The target is a bacterial zinc ribbon domain-containing protein.

Target sequence: MSTNTATCESCSMPIETGRYCEYCTDEYGALQDFDTRFAAMVSWQQRSNPGQSRAEAEAQTREFMSGMPAWRDHPALR

Starting antibody Fv, with VH and VL each numbered sequentially: VH: EVQLVESGGGLVQPGGSLRLSCAASGFISSFDIMNWVRQAPGKGLEWVGEIIPGLLPVTTHYAESVKGRFTISRDDSKNSLYLQMNSLKTEDTAVYYCAREIYSGLIPKRKDRHTAPWGQGTTVTVSS VL: DIVMTQTPLSLSVTPGQPASISCKSSQSLLDDNGHTFLNWVLQKPGQSPQRLIYEASKRDSGVPDRFSGSGSGTDFTLKISRVEAEDVGVYYCMQTLELTTFGQGTKLEIK

In silico complex, binder last:
Amino acid sequence: MSTNTATCESCSMPIETGRYCEYCTDEYGALQDFDTRFAAMVSWQQRSNPGQSRAEAEAQTREFMSGMPAWRDHPALR
Amino acid sequence: EVQLVESGGGLVQPGGSLRLSCAASGFISSFDIMNWVRQAPGKGLEWVGEIIPGLLPVTTHYAESVKGRFTISRDDSKNSLYLQMNSLKTEDTAVYYCAREIYSGLIPKRKDRHTAPWGQGTTVTVSS
Amino acid sequence: DIVMTQTPLSLSVTPGQPASISCKSSQSLLDDNGHTFLNWVLQKPGQSPQRLIYEASKRDSGVPDRFSGSGSGTDFTLKISRVEAEDVGVYYCMQTLELTTFGQGTKLEIK
């Protein structure tokens, strides 16, 4: 029996199939580059926490992405 | 495609409580911002509050006029949102809508998931 | 809160003529990544609101091309190139950069 409890390896959002959600992939289904995803996630962090500085949002985003299978070994996070 | 249906409106006395529900049909992503918006009779749209499922923790924000009296919650197992309204005042009389906002910085690639639906609304009347 | 100011608040237009609605925000709606957080919403008589334009200028699916949005920063415009009877209703600008706020609304009528 196959399991459908997978999560996006880039952002942890629940997904039905594959390794990555549609927000983290390009039109061909390939994972977007780190800089693209980092900028988008920093923006999301700021929207979720009104009043948070960009620097604070970047630090929290780095911590979050460091826990994700897609990013934790990425040179920008080491 | 996501559709939203509100329920739970009715007549209530000042000081009373009421819980509104918003049932979603279809996928609600971790990046969707779910809103409650109200419209008093003959007036414009007024934002009431939001719930952002986020990655962790879930965050909520409220308009100053309802802060401390209203609470937004979510039940993922039922794909539903709730608006708990306490200490109701006559100025809370309105049609209440739930609405989805796709965050502009995180637009999904599938166009059928880039929609911002509003429910049909449920009417709350606060009157003696 | 970001204050959204619409002008005019009421507009009466002969069918087939253009219409234009202005929306000004109390601060820039452009984020650090180049996205603009300005939407236009229409509420037709007796109906729920519906989004027409997102990111200032992008039309939602099914919205006629006679509707167009423009502007940047703090100044935004919604234009209808040729007003039709089904376009009557109240138009709101709406920002989502921070906690959502709406303009006062512009009521469009046919004369």

All structures and binding outcomes described here are computed, not measured.

The first design makes the substitution VH L106F in CDR-H3, where leucine rests against target Ala40 and Trp44. For this variant, predicted affinity holds steady. Phenylalanine keeps both contacts, reaches target Tyr23 and Met41, and hydrogen-bonds through its backbone to Arg37. The patch seems to accept a larger hydrophobic group without rewarding it. The starting sequence remains the working design.

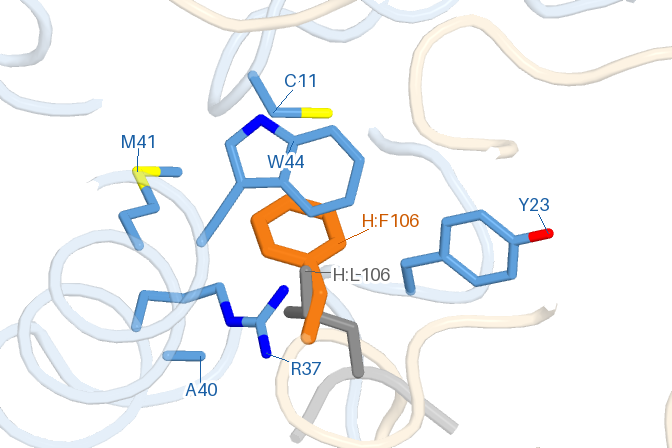
VH L106F near target Tyr23, Ala40, Met41 and Trp44, with the old side chain gray, the new one orange and target residues blue. Here and below, any dashes link polar atoms that lie close in one sampled model; the text goes by what most predictions agree on, which may be fewer bonds.

VL N33D changes a CDR-L1 asparagine that touches target Ala39 and hydrogen-bonds to its backbone. With N33D, the binder is predicted to hold the target less firmly. Aspartate instead bonds to target Ser43 and forms a salt bridge with Arg54, while VL Asp31 loses its own bond to Ser43. Unlike an amide, a carboxylate cannot donate a hydrogen bond to a backbone carbonyl, which may explain the loss. Asparagine stays.

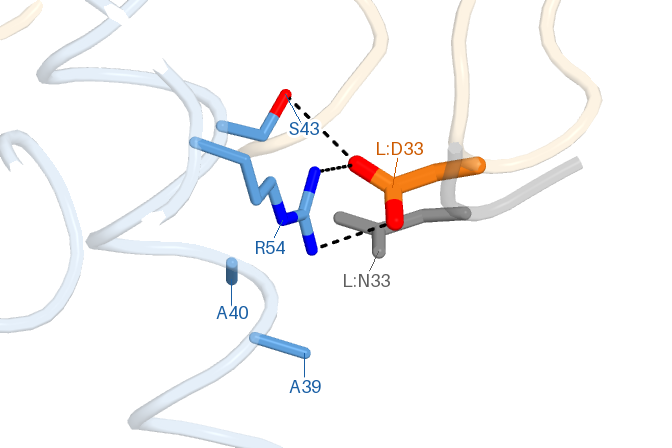
VL N33D beside target Ala39, Ser43 and Arg54.

The next design combines VH S30I, K109L and R110H. Ser30 grazes target Met13 and Pro14, Lys109 has no stable contact, and Arg110 brushes target Glu22. Modelled target engagement improves. Ile30 makes a backbone hydrogen bond to target Trp44, and His110 lies against target Asp26 and Glu27, bonding to the latter's backbone. VH Ile102 also meets target Tyr23. These gains may outweigh the lost links from VL Asp31 and Asp32 to target Ser43 and Arg54, though no single substitution can be credited. All three enter the working design.

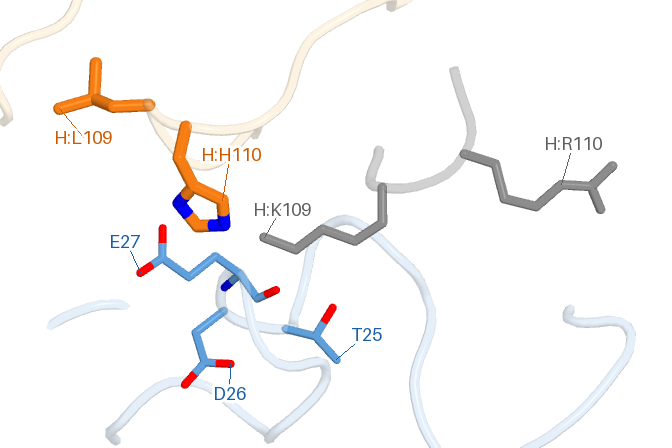
VH R110H and K109L near target Thr25, Asp26 and Glu27, with the old binder overlaid on the new pose.

VH I30F and L106F are now tried with VL L99G. Ile30 bonds to target Trp44, and Leu99 skims target Arg47. Leu106 now contacts target Ala40, Met41 and Trp44, with a backbone bond to Arg37. The computed binding call is a loss. Phe30 trades the Trp44 bond for contact with target Met13 and Pro14, VH Phe27 leaves Pro14, and Phe106 adds target Tyr23. Since L106F alone was neutral earlier, suspicion falls on the other substitutions or the combination. None is kept.

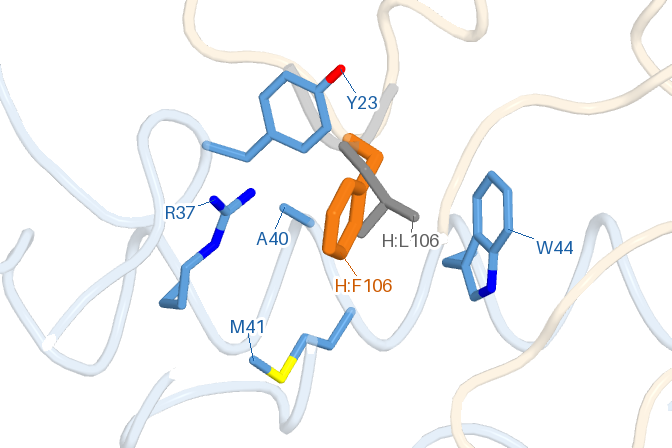
VH L106F among target Tyr23, Arg37, Ala40, Met41 and Trp44.

VH G105P, L106M and L109K all alter CDR-H3. Gly105 lightly touches target Ala40 and Ser43, Leu106 sits on target Ala40, Met41 and Trp44, and Leu109 has no lasting partner. For this variant, predicted affinity declines. Met106 retains only Ala40 and loses the backbone bond to target Arg37. Proline may restrict the loop and misplace its neighbour, but that effect is not isolated. The working design stands.

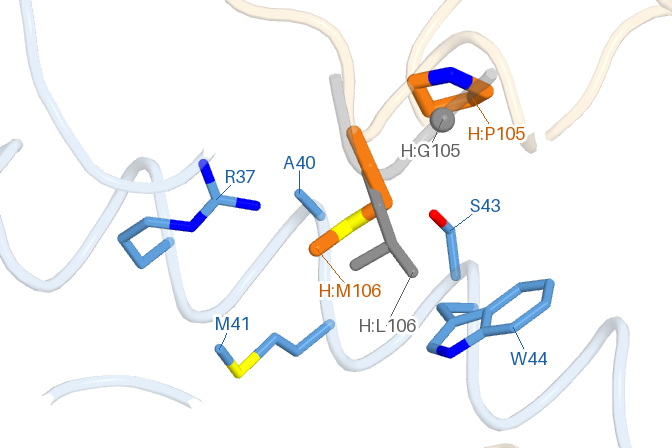
VH L106M and G105P near target Arg37, Ala40, Ser43 and Trp44.

VH I52L changes a CDR-H2 residue lying against target Trp44 and Ser48. With I52L, the binder is expected to grip less firmly. Leucine keeps Ser48 but loses Trp44, and VH Thr59 no longer bonds to the Ser48 backbone. The two side chains are isomers, so the likely issue is how their shapes fit against the tryptophan. Isoleucine is retained.

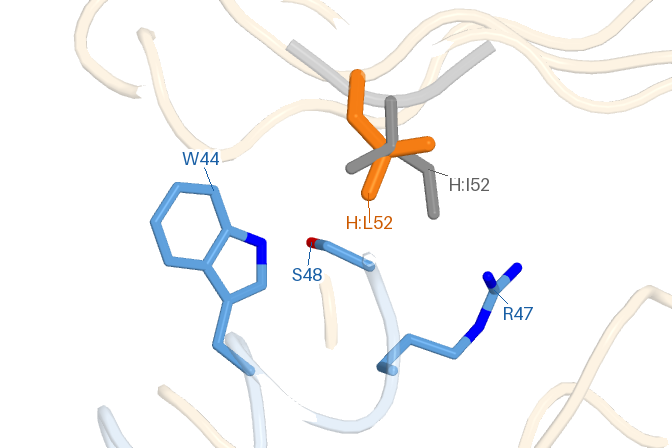
VH I52L beside target Trp44, Arg47 and Ser48.

VH G54Y and G105N come with VL T100H. The old residues make only glancing contacts: Gly54 with target Trp44, Gly105 with target Ala40 and Ser43, and Thr100 with target Arg47. Modelled engagement is greatly reduced. Tyr54 reaches target Cys11 and Ser12, and Asn105 bonds to target Ser43, but VH Thr59, Ile102 and Leu106 lose target Ser48, Tyr23 and Met41, respectively. Replacing glycines may distort the loops at a cost the new contacts cannot repay. The design is dropped.

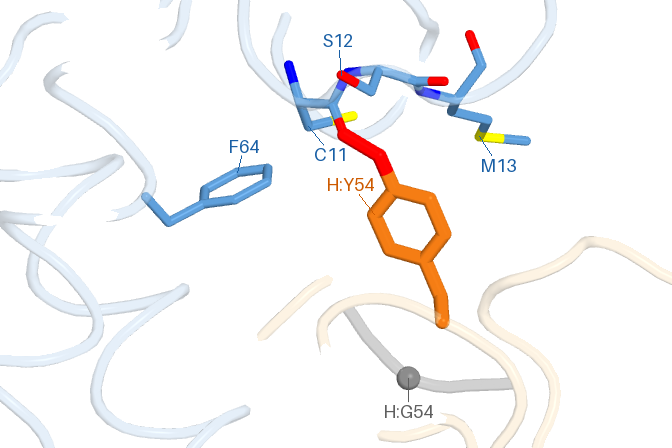
VH G54Y near target Cys11, Ser12, Met13 and Phe64, with the old binder overlaid on the new pose.

Next come VH I52A, L106M and K111H. Ile52 touches target Trp44 and Ser48, Leu106 occupies its hydrophobic patch, and Lys111 bonds to the backbone of target Glu22. The predicted binding call is no change. Ala52 keeps Trp44, Met106 reproduces leucine's contacts, and His111 leans on target Glu22 and Tyr23. Set beside I52L, this suggests that Trp44 is the more important partner for VH position 52, although the substitutions could be offsetting one another. The working design is unchanged.

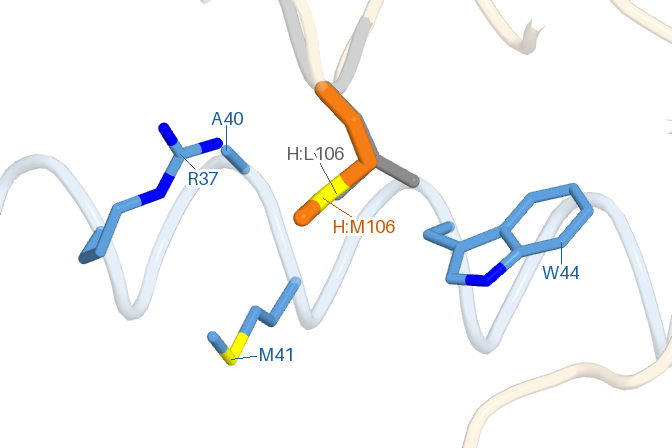
VH L106M among target Arg37, Ala40, Met41 and Trp44.

VH S29N, L106H and H114F change Leu106 along with residues that just reach the target, Ser29 at Met13 and His114 at Tyr23. For this variant, computed affinity falls. Asn29 settles against target Met13, and Phe114 against target Glu22 and Tyr23. His106 gains target Tyr23 and a side-chain bond to Arg37, but gives up Ala40 and Trp44. A polar ring may suit this largely nonpolar patch poorly, though the other changes could contribute. None carries forward.

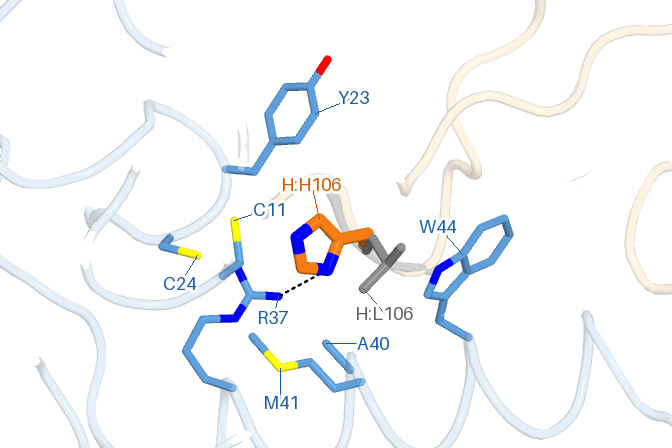
VH L106H near target Tyr23, Arg37, Met41 and Trp44.

VL L97W enlarges a CDR-L3 residue that only grazes target Arg47. With L97W, the binder is predicted to hold on less firmly. Tryptophan makes no better contact, and VL Asn33 loses its bond to the backbone of target Ala39. The added bulk may disturb neighbouring CDR-L1, breaking the same bond that N33D removes. Leucine stays.

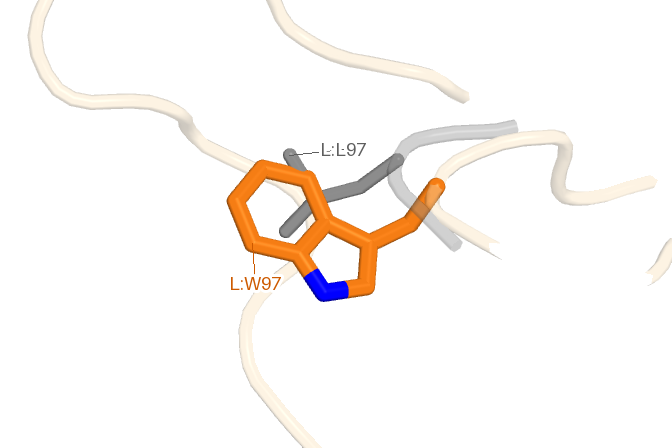
VL L97W, with no target residue near enough to be drawn.

VH F31V, Y103F and P108Y are tested together. Phe31 contacts target Cys11, Met13 and Tyr23, and Pro108 also meets Tyr23. Tyr103 hydrogen-bonds to the side chain and backbone of target Ser43 while lying against Trp44 and Arg47. Modelled engagement is reduced, and the pose shifts. Val31 keeps only Tyr23, Phe103 loses Ser43, and Tyr108 finds no new partner. Removing the ring at 31 and the hydroxyl at 103 are both plausible causes. The set is discarded.

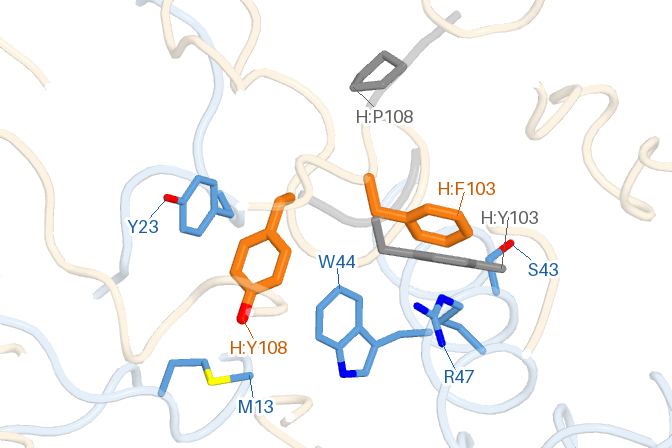
VH P108Y and Y103F near target Tyr23, Ser43, Trp44 and Arg47, with the old binder overlaid on the new pose.

VH P57K replaces a CDR-H2 proline that has no stable target contact. The computed binding call is a gain. Lysine itself only brushes target Asn49, but adjacent VH Leu56 now nestles against target Glu63 and Phe64. Removing proline's backbone constraint probably lets the loop present that leucine better, an example of a substitution acting through its neighbour. P57K joins the working design.

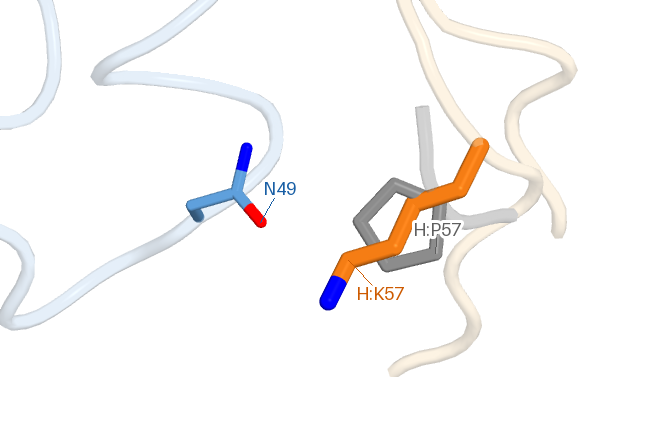
VH P57K beside target Asn49.

VH D32N and L56H are combined with VL T96E. VH Asp32 skims target Trp44, Leu56 contacts target Gln60, Glu63 and Phe64, and the Thr96 backbone bonds to target Arg47. For this variant, predicted affinity declines sharply. Asn32 grazes target Tyr23, His56 bonds to Gln60 but loses Glu63, and Glu96 keeps the backbone bond. VH Phe27, Ile30 and Phe31 lose their links to target Pro14, Trp44 and Cys11, respectively. A disturbed CDR-H1 and poorer packing at 56 may share the blame. The working design stands.

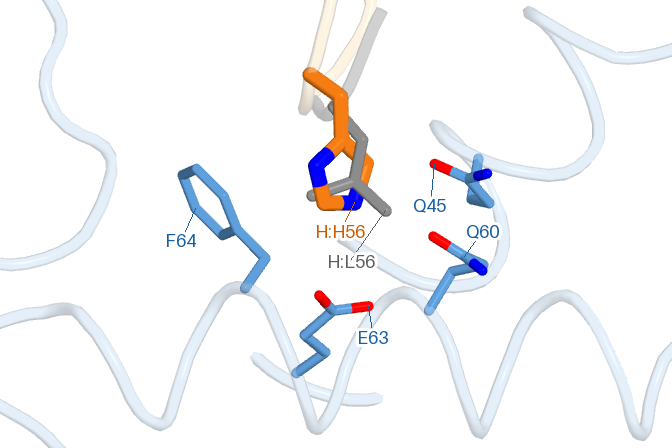
VH L56H near target Gln45, Gln60, Glu63 and Phe64.

VH P53K and L106F are tried with VL D32M. Neither Pro53 nor VL Asp32 now has a steady partner, while Leu106 still touches target Ala40, Met41 and Trp44. With these substitutions, the binder is expected to hold the target more firmly. Phe106 contacts target Cys11, Tyr23 and Met41, and VH Phe31 moves from Tyr23 to Trp44. Lys53 finds no stable contact, and Met32 only brushes target Arg54. Aromatic repacking may help, but L106F alone was neutral earlier, so credit belongs to the set. All three are carried forward.

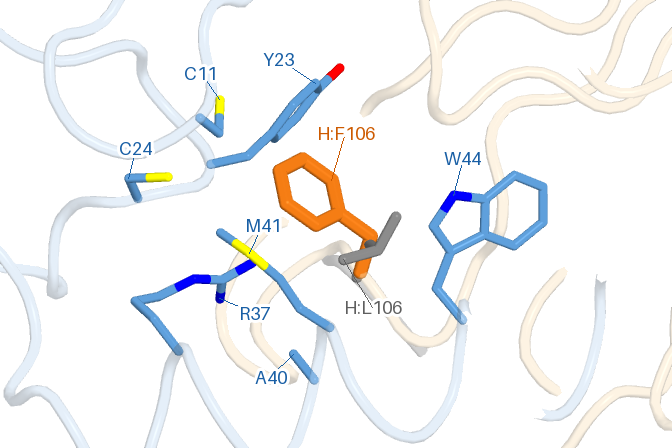
VH L106F among target Cys11, Tyr23, Arg37, Met41 and Trp44.

VH F27V, S29A and L55N follow. Phe27 rests on target Pro14, Ser29 on target Met13, and Leu55 among target Trp44, Gln45, Thr61 and Phe64. Modelled engagement is lower than in the working design. Val27 and Ala29 keep their partners, but Asn55 retains only Phe64, and VH Leu56 loses its packing. A polar amide at 55 probably fails to anchor this hydrophobic stretch, though it is not tested alone. The substitutions are dropped.

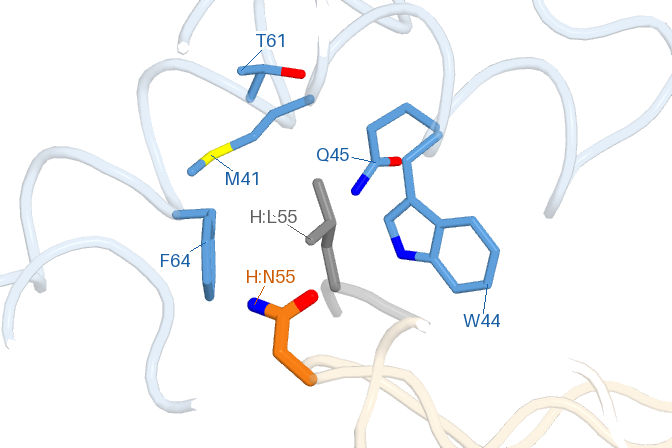
VH L55N near target Trp44, Gln45, Thr61 and Phe64.

VH L56Y, Y103D and F106M each replace a well-engaged residue. Leu56 touches target Gln60, Glu63 and Phe64, Tyr103 spans target Ser43, Trp44 and Arg47, and Phe106 meets target Cys11, Tyr23 and Met41. The predicted binding call is a large loss. Tyr56 bonds to the backbones of Gln60 and Phe64, Asp103 keeps only Trp44, and Met106 touches Met41 and Trp44. Losing both the ring and the hydrogen bonds of Tyr103 is a likely contributor, and the design is not kept.

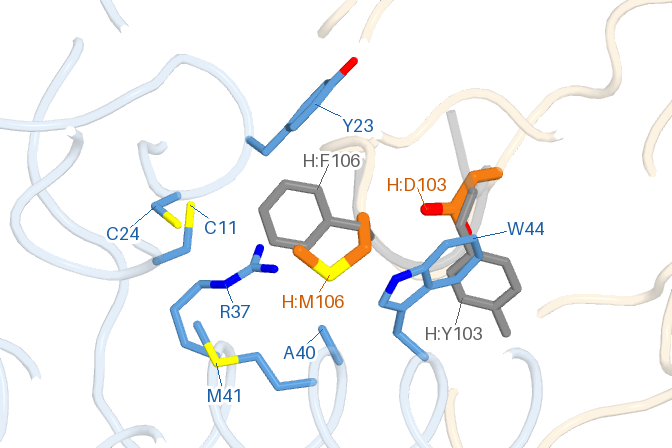
VH F106M and Y103D near target Cys11, Tyr23, Met41 and Trp44.

The best design overall carries VH S30I, P53K, P57K, L106F, K109L and R110H, plus VL D32M. It is predicted to bind far better than the start, and its interface is modelled with confidence.

Final sequence: VH: EVQLVESGGGLVQPGGSLRLSCAASGFISIFDIMNWVRQAPGKGLEWVGEIIKGLLKVTTHYAESVKGRFTISRDDSKNSLYLQMNSLKTEDTAVYYCAREIYSGFIPLHKDRHTAPWGQGTTVTVSS VL: DIVMTQTPLSLSVTPGQPASISCKSSQSLLDMNGHTFLNWVLQKPGQSPQRLIYEASKRDSGVPDRFSGSGSGTDFTLKISRVEAEDVGVYYCMQTLELTTFGQGTKLEIK

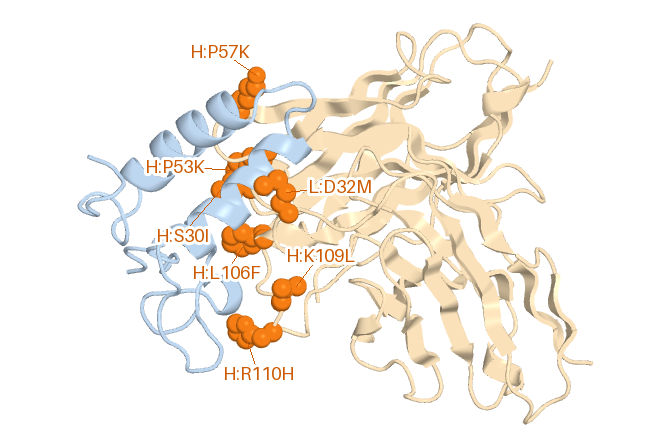
The final complex, with the target pale blue, the binder pale orange and side chains that differ from the start as orange spheres.

Against this target, the predictions favor hydrophobic cover around Trp44, supplied by VH Phe31, Ile33, Ile52, Leu55 and Tyr103, with a backbone bond from VH Ile30. They favor leucines at VH 55 and 56 against the surface around target Phe64, helped by lysine in place of proline at VH 57. VH 106 appears to suit a sizeable nonpolar side chain near target Met41, and its phenylalanine joins VH Ile102, Ile107 and Pro108 around target Tyr23.

The favored polar contacts are specific: tyrosine at VH 103 for target Ser43, and asparagine at VL 33 for the backbone of target Ala39. VH Glu50 and the VL Thr96 backbone hold target Arg47 in both the starting and final models.

Single substitutions argue against aspartate at VL 33, tryptophan at VL 97 and leucine at VH 52. Combined ones argue, less certainly, against polar residues at VH 55, 56 and 106, smaller residues at VH 31 and 103, and replacing VH Gly54 or Gly105. Overall, the predictions favor designs that extend nonpolar packing while preserving the hydrogen bonds of VH Tyr103 and VL Asn33.